The target is large ribosomal subunit protein eL30 from Desulfurococcaceae.

Target sequence: MSTATVELVKAIQTLGKTGQYKIGFNQSKKLVMLGKAKAAVIAANAPPHVKRDLKYYAKLSNIPVIEFPGTNFELGALIGKPFGVSSMVIIDPGQSNILDLAREVSGNE

Starting nanobody (VHH), numbered sequentially along the chain: QLQLVESGGGLVQAGGSMRLSCAASRNIETSTVGWHRQAPGKQRELVAKIFSDGGYYADSVKGRFTISRDNTKNTVYLQMNSLKVEDTAVYYCAADVFMGGKTYWGQGTQVTVSS

Here is the predicted structure of the unmutated complex.
């Protein structure tokens, strides 16, 4: 298990406890388009149209996309939801360093 | 290599309870760990799985079984209550590692529920 992967898991857990986020494709798309999202998070097994559209709108809004390497089951569990989460957006990272990690995942920024 | 060792199986009367343990040889914090079972003449089926604090249960065991994890011991538990004869099976622990796609299996532990 890589150090970067452990850091991402902890960052998502901390986001779930201390931050503000919204889940679901339609709400995520809306908030990205309105400029209210600071980053998007997409599960590895998210449907292709979810990945395509959120990456597109995130690019237009100049926000990072975090491609979470686990499943929607695992992403939902990290934020304390009893159901799978294919996509979500970050409104306020709270005490999480998730936005710093988003720059590292997305490359040089 | 990840090694998984199940324990806690045995004979129990219908309506009884039993707790299975799955000890991992290394940290499983980023692994999804599940319990599967195989009854005689049947295919192996997922019973429950856990990642972080989130659990999933097959409909046949929902409300009767509880999966939990102790990260300090690298151990996953399956608490089985209100056991039925149809719960009789070999129970296997399995772990899926992030990004790997490989599933690691334990040797299995027999659970026999008598009427």
């Amino acid at each position: 298990m890589s150090t970067a992967t452990v850091e991402l898991v902890k960052a998502i857990q901390t986001l779930g406890k201390t931050g503000q986020y919204k889940i679901g494709f339609n709400q995520s798309k809306k908030l990205v388009m309105l400029g209210k999202a600071k980053a998007a998070v997409i599960a590895a097994n998210a449907p292709p149209h979810v990945k395509r559209d959120l990456k597109y709108y995130a690019k237009l809004s100049n926000i990072p996309v975090i491609e979470f390497p686990g499943t929607n089951f695992e992403l939902g569990a990290l934020i304390g939801k009893p159901f799978g989460v294919s996509s979500m957006v970050i409104i306020d990272p709270g005490q999480s360093n998730i936005l710093d990690l988003a720059r590292e995942v997305s490359g040089n920024e | 290599q990840l090694q998984l060792v199940e324990s806690g199986g045995g004979l129990v009367q219908a309506g009884g309870s039993m707790r299975l343990s799955c000890a991992a040889s290394r940290n499983i914090e980023t692994s999804t760990v599940g319990w599967h079972r195989q009854a005689p003449g049947k295919q192996r089926e997922l019973v429950a799985k856990i990642f972080s604090d989130g659990g999933y249960y097959a409909d046949s065991v929902k409300g009767r079984f509880t999966i939990s994890r102790d990260n300090t011991k690298n151990t996953v538990y399956l608490q089985m209550n209100s056991l039925k004869v149809e719960d009789t099976a070999v129970y296997y622990c399995a772990a899926d590692v992030f990004m790997g796609g490989k599933t690691y299996w334990g040797q299995g532990t027999q659970v026999t529920v008598s009427s």

All structures and outcomes here are computed, so the verdicts reflect predicted interfaces and not measured affinities.

What happens when the starting binder takes T30V, I50F, Y56D and F98L together?

Result: The mutant is expected to be a far weaker binder and is set aside. Before the swaps, F98 in CDR3 lies against target T5, V9, F68, P69, G70 and E74. T30 in CDR1 meets target M1, while I50 and Y56 in CDR2 graze target F73. The mutant cannot be placed reliably. Losing the F98 ring is a plausible cause, but no swap is isolated.

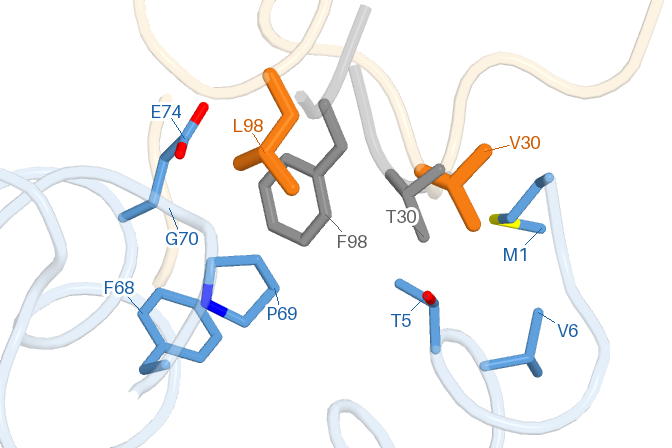
F98L and T30V are overlaid on the earlier pose near target M1, T5, F68 and E74, with old side chains gray, new ones orange and target residues blue. Dashes in these pictures mark polar contacts in a single prediction; only those that persist from model to model count as bonds in the text.

How does the starting design respond to F51S, G55T, F98L and M99P?

Result: The calculation strongly disfavors this set, so the start stands. The swaps remove the F51 ring in CDR2, which rests on target F73, E74 and L78, along with the F98 ring and the M99 side chain beside target P69. No dependable binding mode emerges, perhaps because so much nonpolar surface is gone.

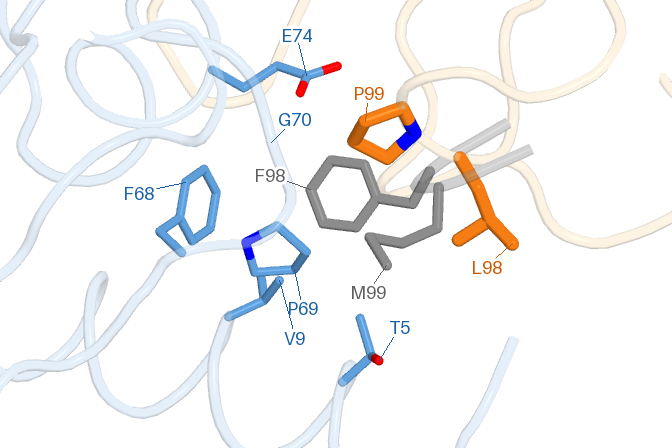
F98L and M99P are overlaid on the earlier pose near target V9, F68 and P69.

What do T30Y, S52L, G54A and G55T do to the start?

Result: They are predicted to boost binding greatly, and this becomes the best design so far. Binder Y30 rests on target V9, where threonine met M1. L52 trades serine's hydrogen bond to target Q13 for packing on L78. A54 settles against target F73 and A77, which glycine only skimmed, while T55 still just brushes F73. Binder F51 gains target A77 and binder M99 gains F68, although F98 leaves target P69 and G70. Fuller coverage of a nonpolar helix face may explain the joint gain.

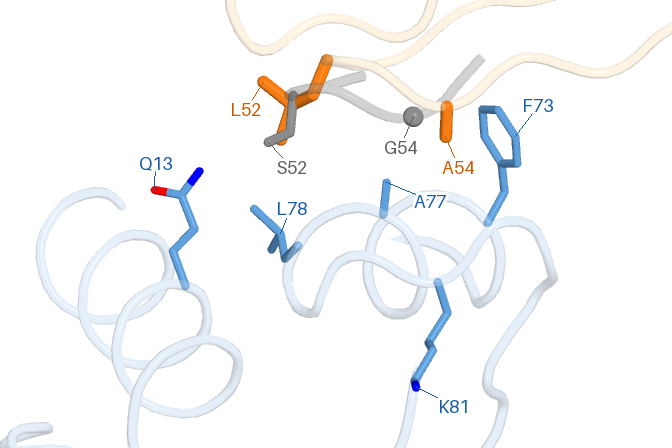
S52L and G54A are shown with target Q13, F73, A77 and L78.

On this new background, how do L52I, D96P, F98V and G100A fare?

Result: The mutant is far inferior by the score and is dropped. The binder shifts, and I52 only grazes target Q13 and L78. V98 lies on target P69, whereas F98 lay on M1, and binder M99 loses target F68. D96P removes a negative charge near target E74, but any relief seems outweighed by the other changes.

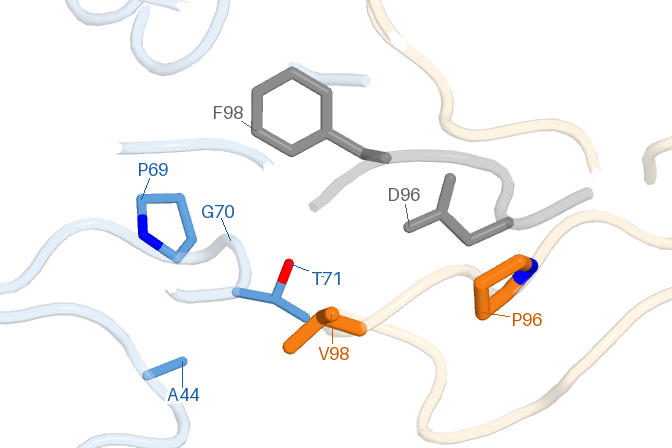
F98V and D96P appear near target P69, G70 and T71, with the old binder overlaid on the new pose.

What does the single CDR2 swap K49L do?

Result: It is expected to reduce affinity sharply, so lysine stays. Both side chains lean on target F73, though binder M99 loses target F68 in the mutant. Lysine's reach or charge may matter, but the contacts do not explain so large a drop.

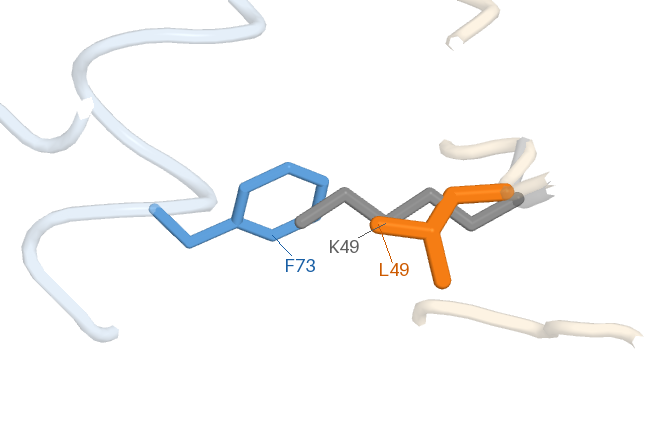
K49L appears beside target F73, with the old binder overlaid on the new pose.

What about S31I in CDR1?

Result: The calculation favors it, and it is carried forward. Neither serine nor isoleucine holds a steady contact with the target. However, binder Y30 now packs against target Q13 and hydrogen-bonds to it, and L52 gains target A77, while M99 loses target F68. The benefit is probably indirect, perhaps through the shape of CDR1.

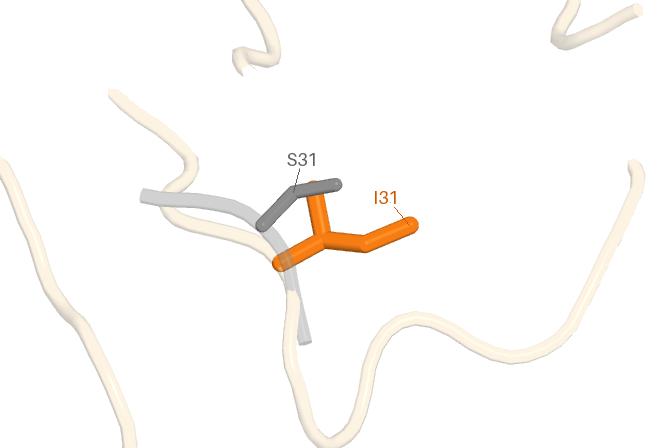
S31I is shown with no target residue close enough to draw.

With I31 in place, how does K49L fare?

Result: The swap is again predicted to diminish binding greatly and is rejected. Leucine keeps the contact with target F73, so simply touching that ring does not seem to account for lysine's contribution.

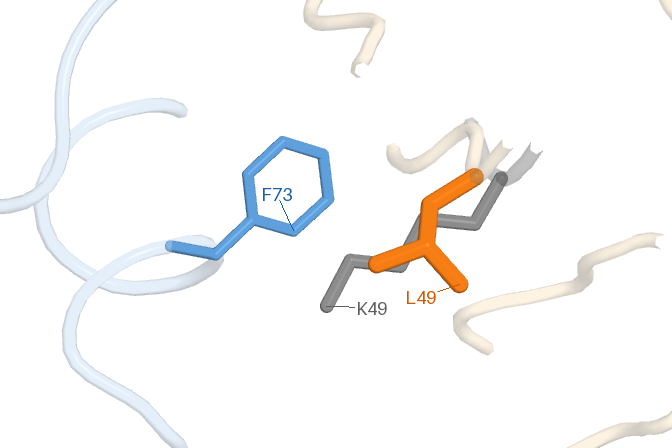
K49L is shown beside target F73.

What follows from F51Q in CDR2?

Result: A much weaker binder is expected, and F51 is retained. Its ring spans target F73, E74, A77 and L78, whereas the mutant has no reliable placement. A flexible, polar amide is probably a poor substitute on this largely nonpolar patch.

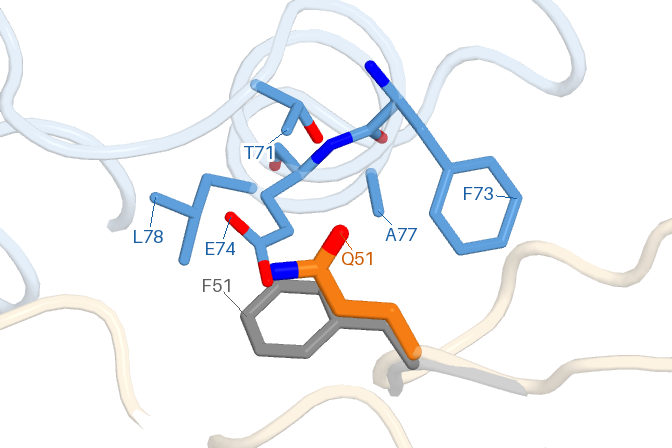
F51Q is overlaid on the earlier pose near target F73, E74, A77 and L78.

How does Y56V, in the same loop, compare?

Result: The two designs are about level by the score, so Y56 stays. Valine packs against target F73, which tyrosine only brushes. A closer contact does not necessarily bring a better prediction.

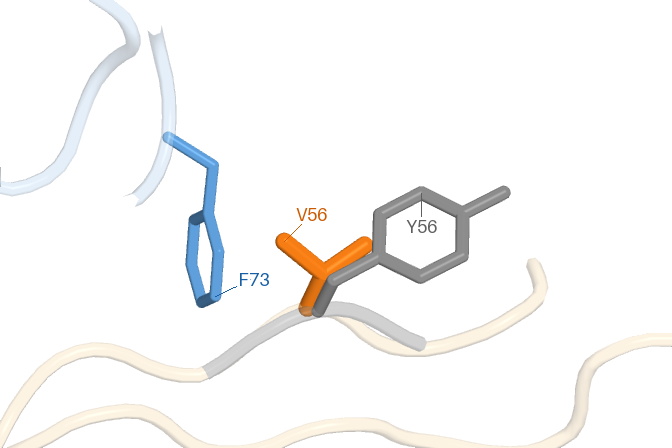
Y56V is shown beside target F73.

What is the effect of L52N?

Result: This swap is expected to reduce affinity greatly and is discarded. Leucine sits on target A77 and L78, but asparagine merely skims Q13 and A77. Binder Y30 also loses its packing and hydrogen bond with target Q13. The two side chains are similar in size, which suggests that leucine's nonpolar character matters.

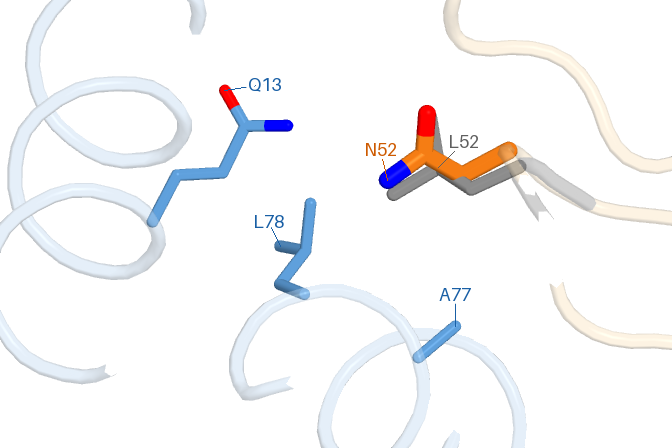
L52N is shown with target Q13, A77 and L78.

How does the binder take T32H in CDR1?

Result: The mutant is heavily disfavored by the calculation, and T32 remains. Threonine rests on target F73 and hydrogen-bonds to E74. With histidine, no trustworthy pose is found. Although histidine can form hydrogen bonds too, its ring may be too bulky for this spot.

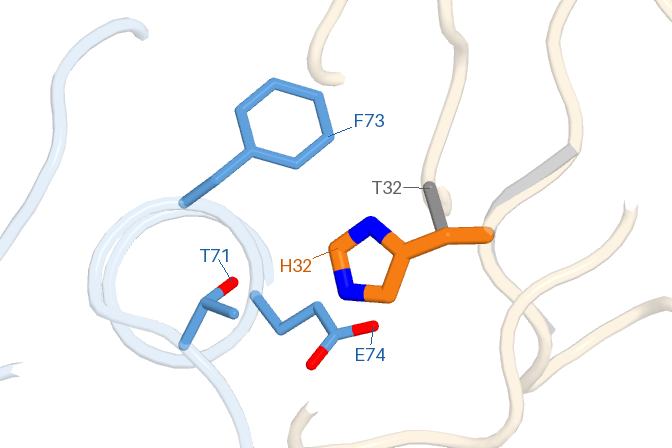
T32H is overlaid on the earlier pose near target T71, F73 and E74.

What does Y56D do on its own?

Result: Predicted binding is essentially unchanged, and the swap is not adopted. Aspartate, like tyrosine, only grazes target F73. With aromatic, branched and acidic residues all tolerated, this position looks peripheral and is an unlikely cause of the first mutant's decline.

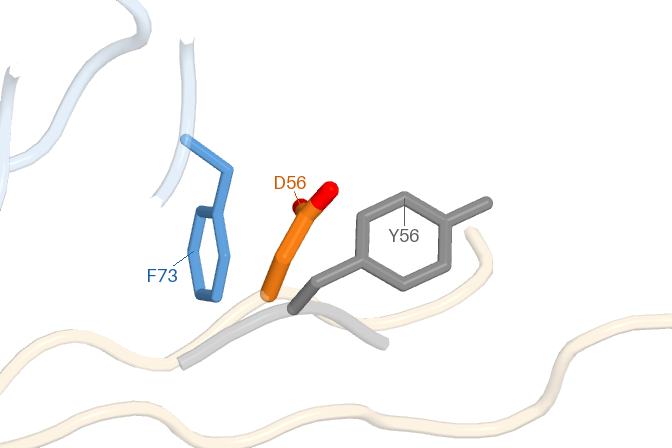
Y56D is shown beside target F73.

What comes of V33I in CDR1?

Result: The calculation has no clear preference, so V33 stays. Neither residue makes lasting contact with the target, which may be why the extra carbon matters little.

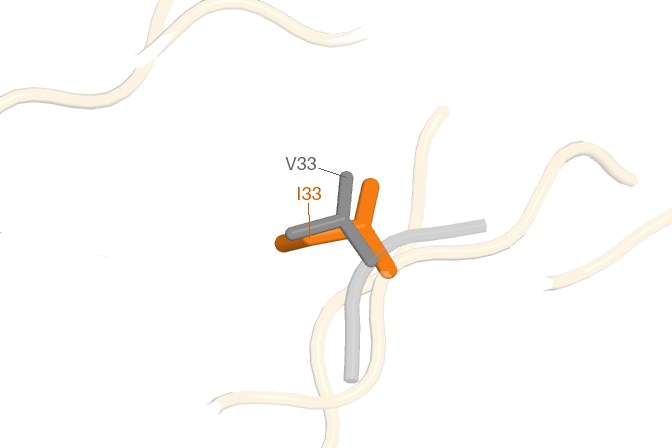
V33I is shown with no target residue close enough to draw.

How does G100E in CDR3 turn out?

Result: It is expected to enhance affinity and joins the best design so far. Neither glycine nor glutamate steadily touches the target. Next door, however, binder M99 gains target T5 and V9, while F98 gives up target M1 and T5, and Y30 leaves target M1. Replacing a flexible glycine may settle CDR3 into a different arrangement against the target's first helix.

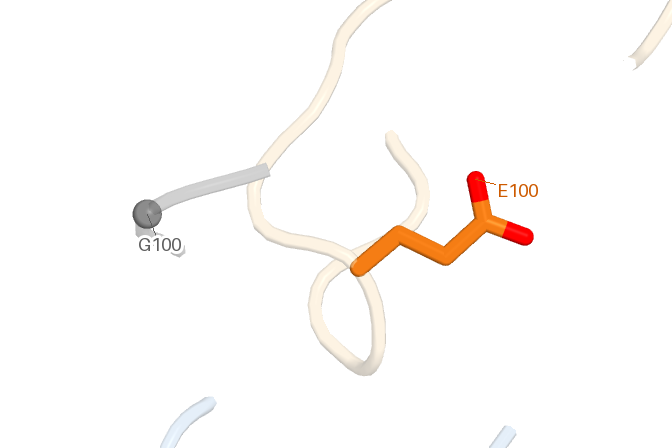
G100E is shown with the old binder overlaid on the new pose and no target residue close enough to draw.

What happens when V33M, D96S, V97D and M99L are added?

Result: The mutant is expected to bind about equally well and is not kept. Binder positions 33, 96 and 97 have no stable target contact before or after. L99 holds target T5 and V9 but lacks methionine's reach to M1 and V6. Leucine may suffice here, though opposing effects among the swaps could cancel.

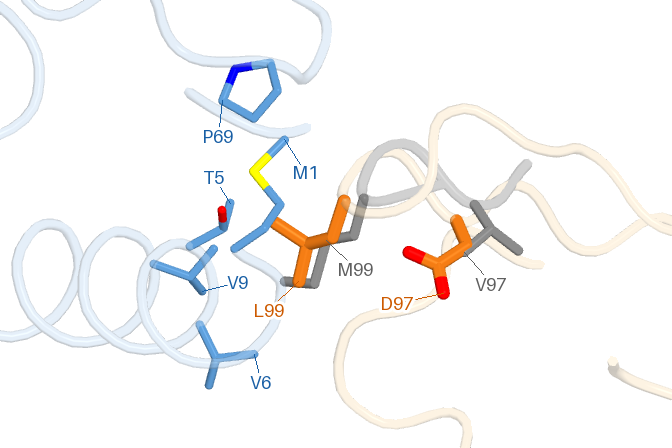
M99L and V97D are shown with target M1, T5, V6 and V9.

How do K49F, F51D, F98R and M99G fare together?

Result: By the score, this mutant is far inferior, and it is dropped. Charged residues replace the F51 and F98 rings, glycine removes the side chain that covered target M1, T5, V6 and V9, and the lysine on target F73 is gone. No convincing pose results. Lost nonpolar packing is a likely reason, but the blame cannot be divided.

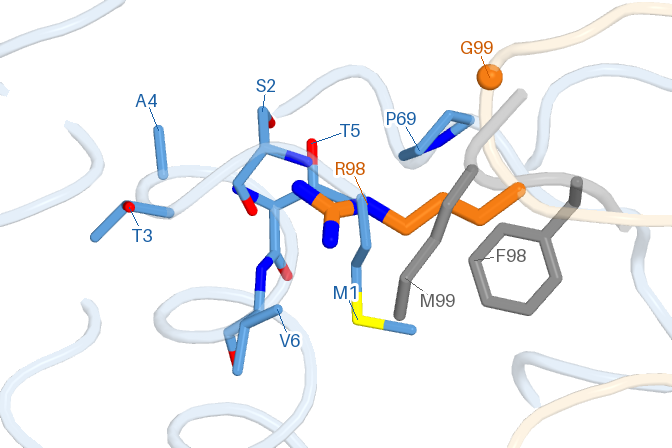
F98R and M99G are overlaid on the earlier pose near target M1, T5, V6 and P69.

What does F51I do by itself?

Result: It is predicted to diminish binding severely, so F51 stays. Phenylalanine covers target F73, E74, A77 and L78, while the isoleucine mutant cannot be positioned with confidence. Since glutamine also fares badly, the site seems to need the size or flatness of the ring as well as its nonpolar character.

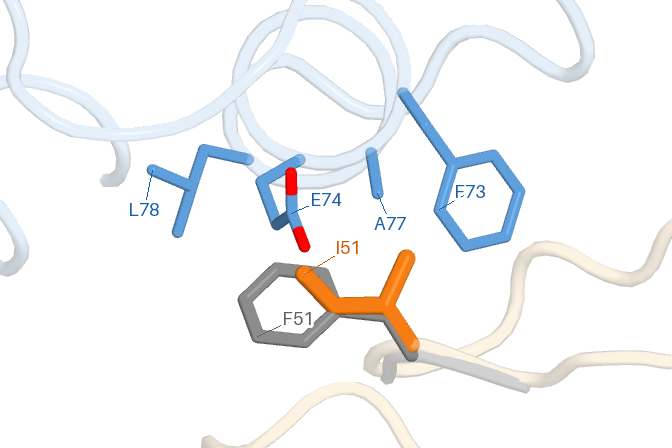
F51I is overlaid on the earlier pose near target F73, E74, A77 and L78.

The best design overall carries T30Y, S31I, S52L, G54A, G55T and G100E. Its interface is confidently predicted, and it is expected to be a far stronger binder than the start.

Final sequence: QLQLVESGGGLVQAGGSMRLSCAASRNIEYITVGWHRQAPGKQRELVAKIFLDATYYADSVKGRFTISRDNTKNTVYLQMNSLKVEDTAVYYCAADVFMEGKTYWGQGTQVTVSS

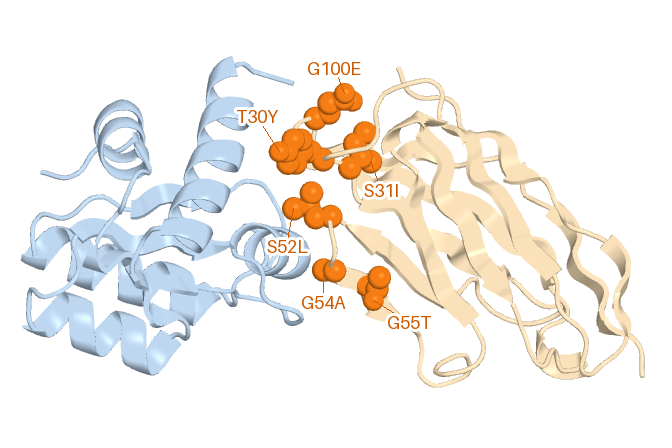
The final complex shows the target in pale blue, the binder in pale orange and the side chains that differ from the start as orange spheres.

The predictions favor a binder that covers the target helix bearing F73, E74, A77 and L78. On the binder, that means an aromatic F51, a small T32 that hydrogen-bonds to target E74, K49 against target F73, and a nonpolar L52 on target A77 and L78. Binder A54 adds to this patch and Y30 reaches target V9 and Q13, though neither was tested alone.

In CDR3, the favored designs keep the F98 ring, which ends up against target V9, F68, P69, G70 and E74. Every mutant lacking it fares much worse, although always with other swaps present. Beside it, methionine or perhaps leucine at 99 suits target T5 and V9. Binder I31 and E100 appear to help indirectly, while positions 33 and 56 tolerate variety.

The predictions argue against glutamine or isoleucine at binder position 51, polar asparagine at 52, bulky histidine at 32 and leucine at 49.